Side-chain swaps in a minibinder against human NEURL4

A tryptophan on a strand of Neuralized-like protein 4 (NEURL4) marks this site, which combines hydrophobic strand residues with loops carrying an arginine and an aspartate. Every structure and binding verdict here comes from computation, not experiment.

Target sequence: TLEFLENHGKNILLSNGNRTATRVASYNQGIVVINQPLVPQLLVQVRIDFLNRQWTSSLVLGVITCAPERLNFPASACALKRAAWLLRGRGVFHNGLKICEKFGPNLDTCPEGTILGLRLDSSGGLHLHVNGVDQGVAVPDVPQPCHALVDLYGQCEQVTIVNP

Starting 80-residue minibinder: SKYRVTIEVEGDPEALKRVALMIRWIAEKLGLKVEIEVKDGKLRITIEGLSEELAKELAEYLKLLAEEWGLKVEVKIEES

This is the structural model for those sequences.
């Protein structure tokens, strides 16, 4: 069963059998990681439950390619300098470098109720899904094993894993 | 002034191929011209026309990228 790992950002409270993550303080320290690695048959899906529009930026979504159980998380995902492939706003980031200016929809404008999905294709390409619709290949070849990551940053205060 | 980043990578041939394709893809997304050649069983990748700041960022990035794929890497920055 898909769950968020107990190792997470320090402002996160897990609930709902560790399938719901809430950022309970500040605007950062909200990194969570899905417990199982991505495989081509697996579409990891999270729903945006709560947003606070007081902030201008919203969640970061992506993958990490290192073992997540004992990783020390920085205050925000975009500060990860190793083993991270991230979607922020419309940009794609790898290890702190913006490698694509415009991919898919702007994550900063996704409303509550949006279901965001990540999967690998057979070539190791990372796909973003929005409300069930494949947005295409964000990154053409991600090293495996990798785990889905969500940073409940800024606007995003709660997400829930909605996989069956 | 303009700068050049050169990396030489060696290791598993399949990992070398995948890293080369990834670096080409990244360079295209950033609008950078990349040259990739094979010499003495090593992959040599050269990116030119860089600001000093971008060259430093890219050198660090490319080193870490190669290491993520388990490759031995050497990186050089030169004013060109």
């Amino acid at each position: 069963t898909l769950e968020f790992l107990e190792n997470h950002g320090k402002n996160i409270l897990l609930s709902n059998g560790n399938r719901t993550a809430t950022r309970v303080a500040s605007y950062n320290q909200g990194i969570v990681v899905i417990n199982q690695p991505l495989v081509p048959q697996l579409l990891v899906q999270v729903r945006i439950d709560f947003l606070n529009r007081q902030w201008t930026s919203s969640l970061v979504l992506g993958v990490i390619t290192c073992a997540p159980e004992r990783l020390n998380f920085p205050a925000s995902a975009c500060a990860l300098k190793r083993a991270a492939w991230l979607l922020r706003g419309r940009g794609v980031f790898h290890n702190g470098l913006k490698i694509c200016e415009k991919f898919g929809p702007n994550l900063d404008t996704c409303p509550e109720g949006t279901i965001l999905g990540l999967r690998l294709d057979s070539s190791g390409g990372l796909h973003l899904h929005v409300n069930g619709v494949d947005q295409g290949v964000a990154v053409p070849d991600v090293p495996q094993p990798c785990h889905a990551l969500v940073d409940l940053y800024g606007q995003c205060e709660q997400v829930t894993i909605v996989n069956p | 002034s303009k700068y050049r980043v050169t990396i030489e990578v060696e290791g598993d041939p399949e990992a070398l191929k995948r890293v080369a394709l990834m670096i080409r893809w990244i360079a295209e997304k950033l609008g950078l011209k990349v040259e990739i050649e094979v010499k003495d069983g090593k992959l040599r990748i050269t990116i030119e026309g860089l600001s000093e700041e971008l060259a430093k960022e890219l050198a660090e990035y490319l080193k870490l990228l190669a290491e993520e794929w388990g490759l031995k890497v050497e990186v050089k920055i030169e004013e060109s």

Binder helix 1 initially covers target W85, I99 and P140, and its R18 forms a salt bridge with target D141. Helix 2 presents Y61, L65, E68 and W69 to the target.

1. With M22L and E68D, predicted binding stays about level with the start. Binder L22 keeps methionine's contact with target W85 but no longer reaches P140 or D141. The shorter D68 trades hydrogen bonds to target H94, N95 and the A83 backbone for a salt bridge with R82. These changes may offset each other, and neither swap is kept.

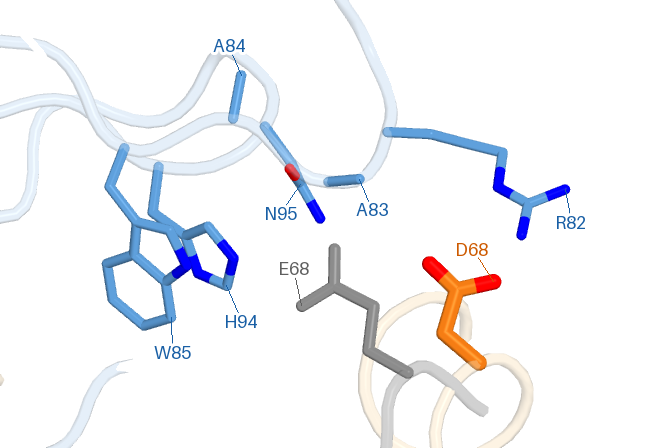
E68D, with the old side chain gray, the new one orange, and target residues including R82, A83, H94 and N95 blue. Throughout, dashed lines are the polar contacts of just the one model drawn; the description keeps to bonds found in a majority of the models.

2. For W25F with E68D, the predicted verdict is a loss. The variant cannot be placed reliably on the target, so its contacts are unknown. Phenylalanine may cover target I99 and P140 less well than binder W25 does, but the swaps cannot be judged separately.

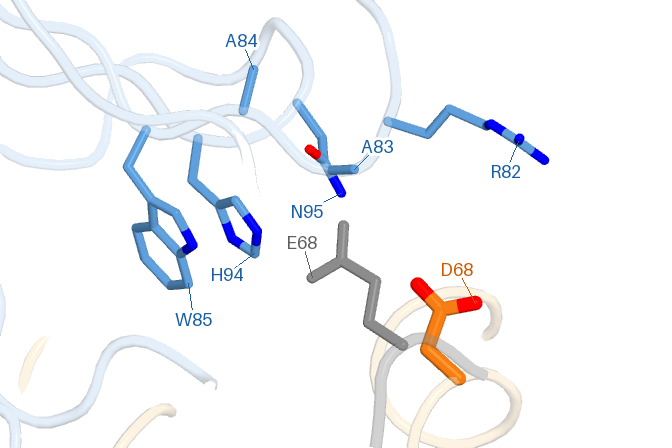
E68D beside target R82, A83, H94 and N95.

3. E68N alone is classed as strongly reducing predicted affinity. No dependable bound arrangement emerges. Asparagine is shorter than glutamate and uncharged, so it plausibly loses the reach to target A83, H94 and N95 without being able to form aspartate's salt bridge. The start remains the best design so far.

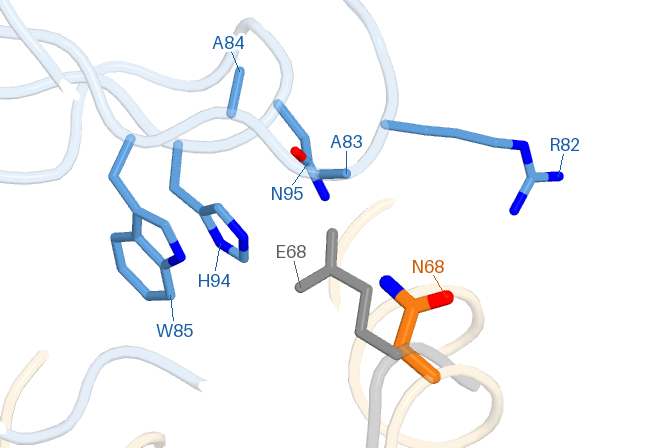
E68N beside target A83, W85, H94 and N95.

4. With L64I and E68D, predicted binding goes up. Binder L64 only grazes target K81, R82 and N95, whereas I64 rests against R82. Binder D68 pairs with that arginine's charge and keeps the hydrogen bond to the target A83 backbone. The swaps may cooperate around R82, and both are carried forward.

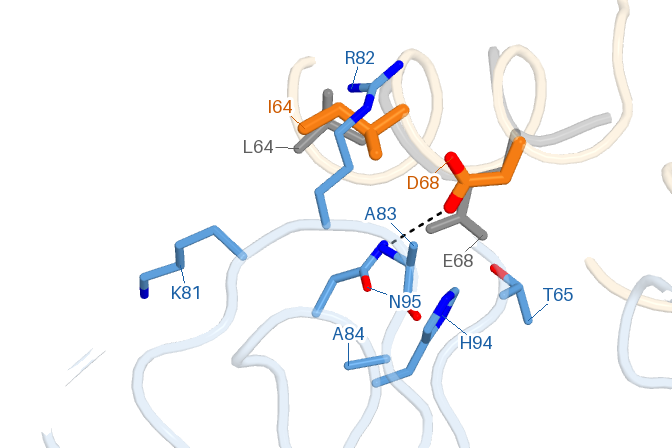
L64I and E68D among target K81, R82, A83 and N95.

5. For L30M with I64L, the computed verdict is a slight loss against variant 4. Binder M30 settles against target L97 and I99, which leucine only skims, and position 64 still meets target R82. Binder W69 loses contact with target V142, but the contacts offer no clear explanation.

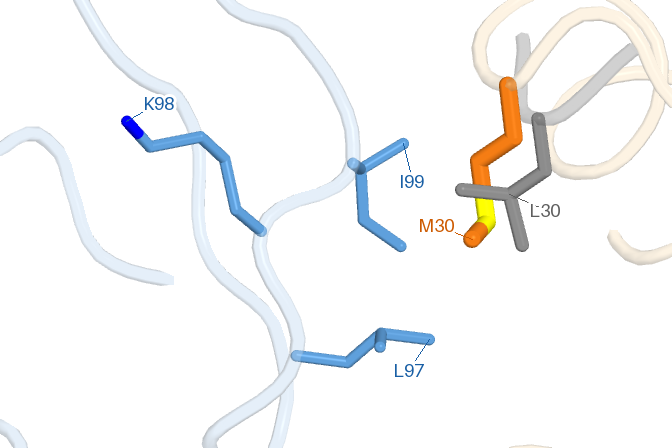
L30M beside target L97, K98 and I99.

6. The I47F and I64L variant is classed as reducing predicted affinity. Binder position 47, on strand 3, makes no lasting target contact with either side chain, and L64 still lies against target R82. Phenylalanine might crowd the binder's own fold, or leucine might partner D68 less well; the contacts do not decide it.

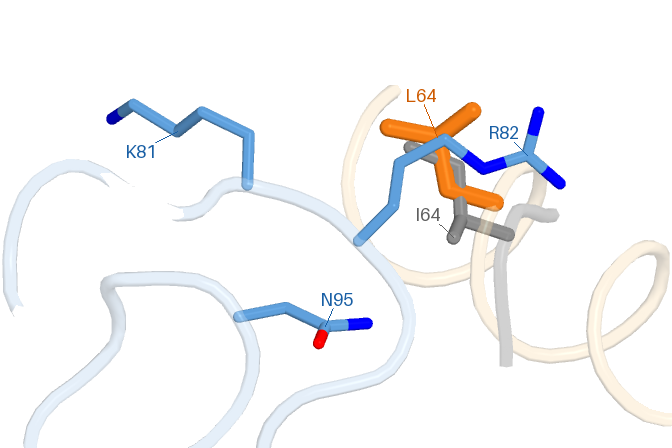
I64L beside target K81, R82 and N95.

7. With L58M and I64L, modelled binding goes down. Binder position 58 only brushes target L97 either way, while L64 draws back from target R82. Variants 5 to 7 all restore leucine and all fall short, hinting that isoleucine suits a D68 binder, though none isolates the swap. Variant 4 remains the best design so far.

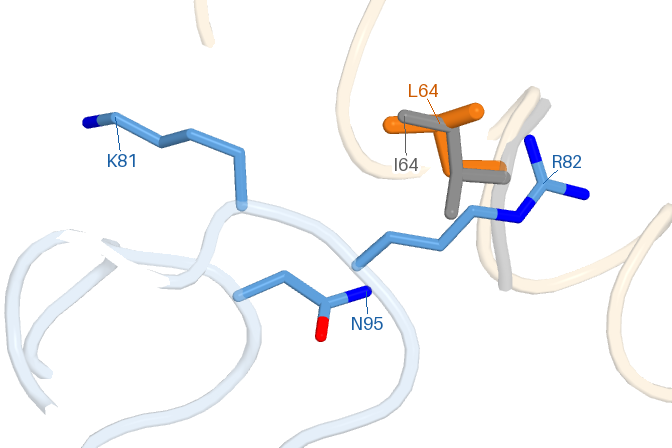
I64L with target K81, R82 and N95 nearby.

8. For M22L, L30M, I47L, D68E and E79L together, the predicted verdict is a gain. Binder E68 gives up the salt bridge to target R82, keeps the A83 backbone hydrogen bond, and adds packing against A83 and a hydrogen bond to N95. Binder L22 touches only target W85, and M30 meets target L97. The binder's strand positions 47 and 79 have no stable target contact. No single swap can take the credit, and all are carried forward.

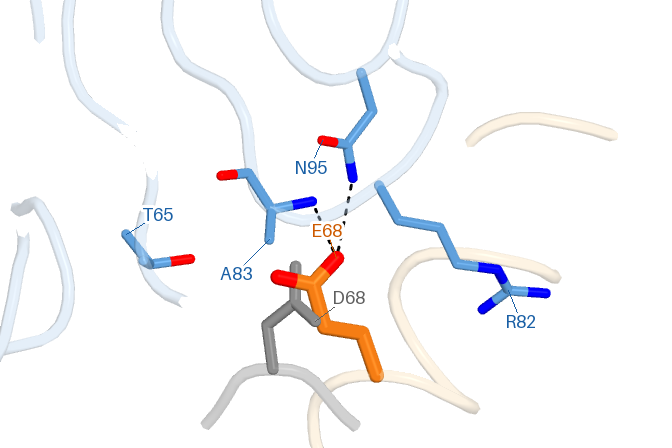
D68E among target T65, R82, A83 and N95.

9. The Y61F and W69Y variant is predicted to be affinity-reducing. Lacking a hydroxyl, binder F61 loses the hydrogen bond to target H94, and it trades contact with N95 for I99. Binder Y69 keeps target P143 and adds hydrogen bonds to D141. Those may not repay the loss at H94 or the lost salt bridge between binder E67 and target R82.

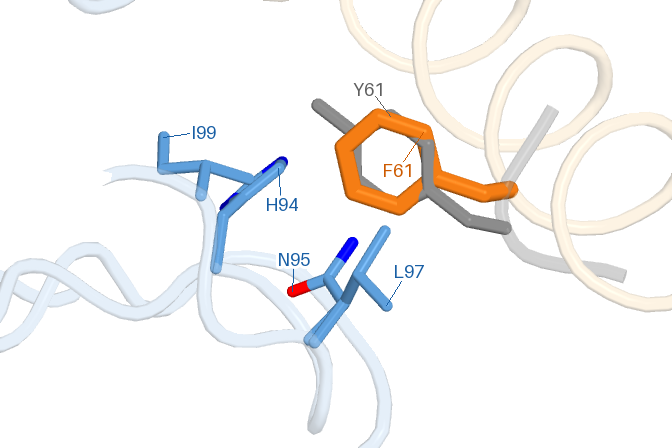
Y61F among target H94, N95, L97 and I99.

10. With L22M, M30L and I64F, expected binding drops. Binder M22 regains target P140 and D141, position 30 shifts from target L97 to I99, and F64 stays against target R82. Meanwhile binder I26 and K29 lose target I99 and C100, respectively. A less snug helix 1 or the bulky ring at 64 could be responsible.

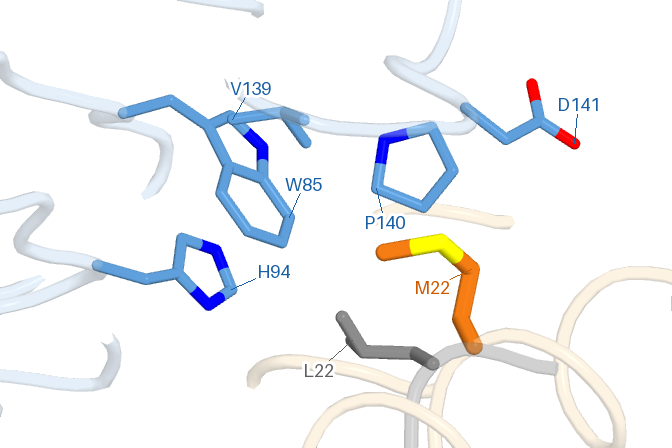
L22M among target W85, P140 and D141.

11. For L21R, V34L and S80K, the computed verdict is a loss. Binder R21 forms a salt bridge with target D141, which leucine hardly reaches, while positions 34 and 80 make no lasting target contact. Elsewhere, binder E67 loses its bridge to target R82, and binder E68 and W69 lose their packing against target A83 and P143. These losses may outweigh the new charge pair. Variant 8 stays the best design so far.

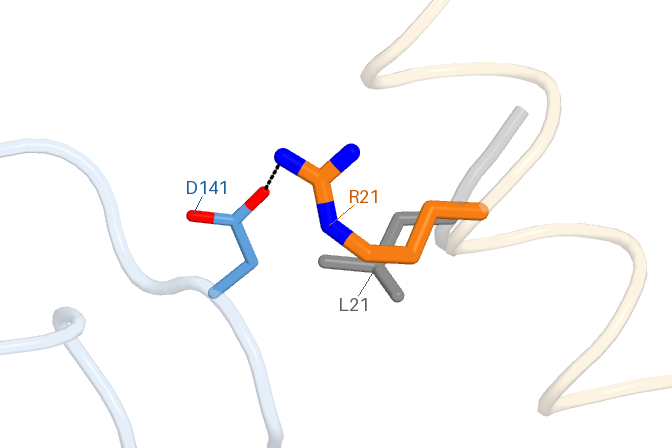
L21R beside target D141.

12. I64L alone is classed as strongly enhancing predicted affinity. Unlike isoleucine, binder L64 has no persistent contact with target R82. Binder E68 now lies against that arginine, and E67 loses its salt bridge to it. Binder L65 picks up target H94, and binder W25 picks up target V137. Leucine suits helices better than β-branched isoleucine and may let helix 2 seat better. Since variants 5 to 7 contain the same swap, its benefit may depend on partners such as E68. It is carried forward.

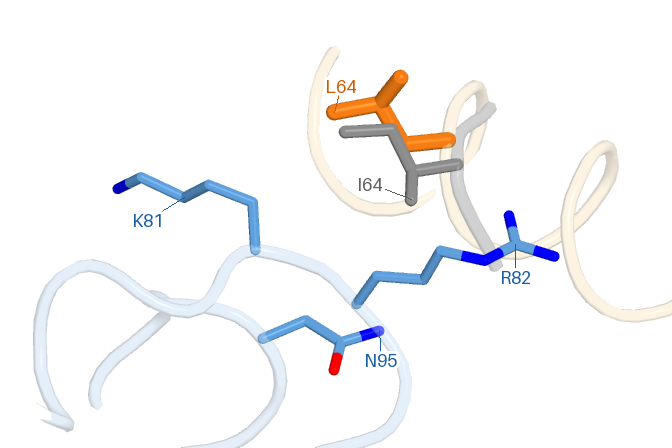
I64L alongside target K81, R82 and N95.

13. With L58M, predicted binding stays about the same. Binder M58 reaches target L97 more fully than leucine, and binder W25 shifts from target V137 to I99 and A138. However, binder L21 and K29 let go of target P140 and C100. The exchange looks roughly even, and the swap is not kept.

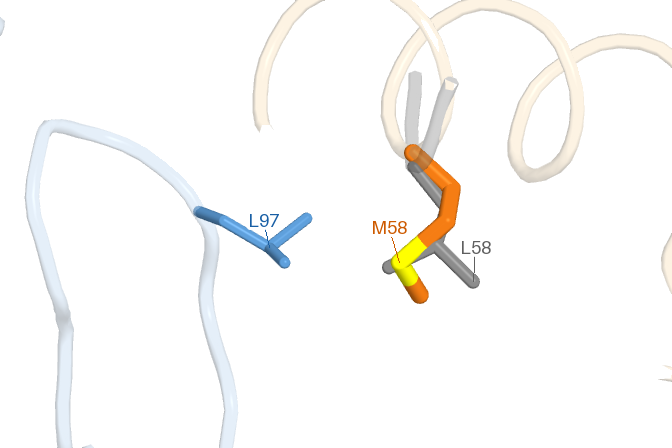
L58M beside target L97.

14. For M30W, the predicted verdict is a gain over variant 12. There, binder M30 only skims target K98 and I99. W30 lies against target L97 and hydrogen-bonds to the K98 backbone. The indole probably suits this strand because it offers both a broad nonpolar face and an NH donor. The swap is kept.

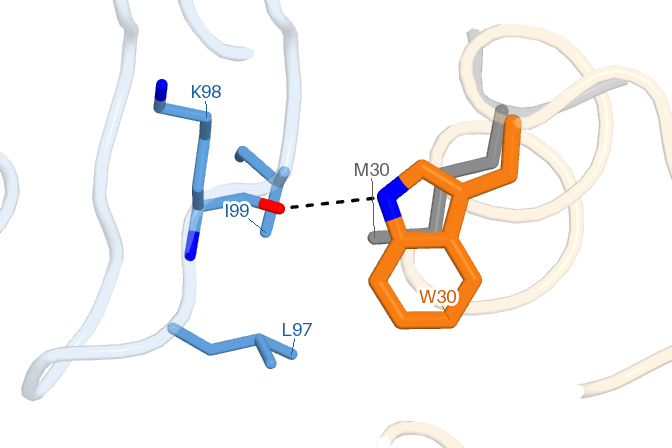
M30W beside target L97, K98 and I99.

Variant 14 is the best overall. It differs from the start by M22L, L30W, I47L and E79L and is predicted to bind far better, with a confidently modelled interface.

Final sequence: SKYRVTIEVEGDPEALKRVALLIRWIAEKWGLKVEIEVKDGKLRITLEGLSEELAKELAEYLKLLAEEWGLKVEVKIELS

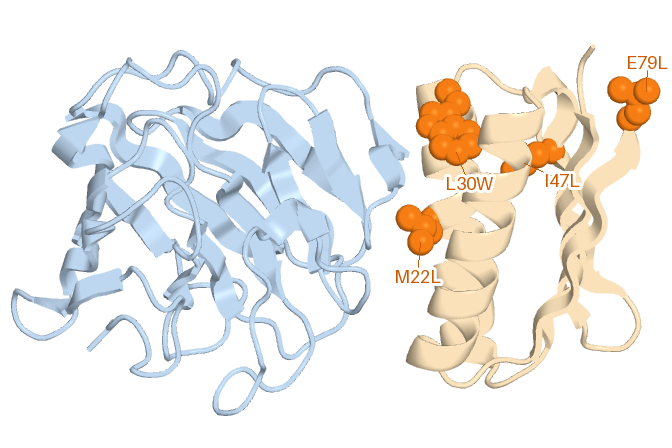
The final complex, with the target pale blue, the binder pale orange and side chains that differ from the start as orange spheres.

The predictions favor a binder with hydrophobic cover over the target's strands and well-placed polar groups around it. On helix 1, this means L22 against target W85, W25 against target V137 and P140, I26 against target I99, and R18 paired with target D141. Tryptophan at binder position 30, engaging target L97 and the K98 backbone, has the most direct support on this helix.

On helix 2, they favor an acidic residue at 68 that reaches the target A83 backbone, ideally glutamate with leucine at 64. They also favor keeping binder Y61 by target H94 and binder W69 on target P143, although these are only changed together. They argue against asparagine at 68, isoleucine at 64 alongside E68, and adding polar contacts to target D141 at the expense of those around R82, A83 and H94.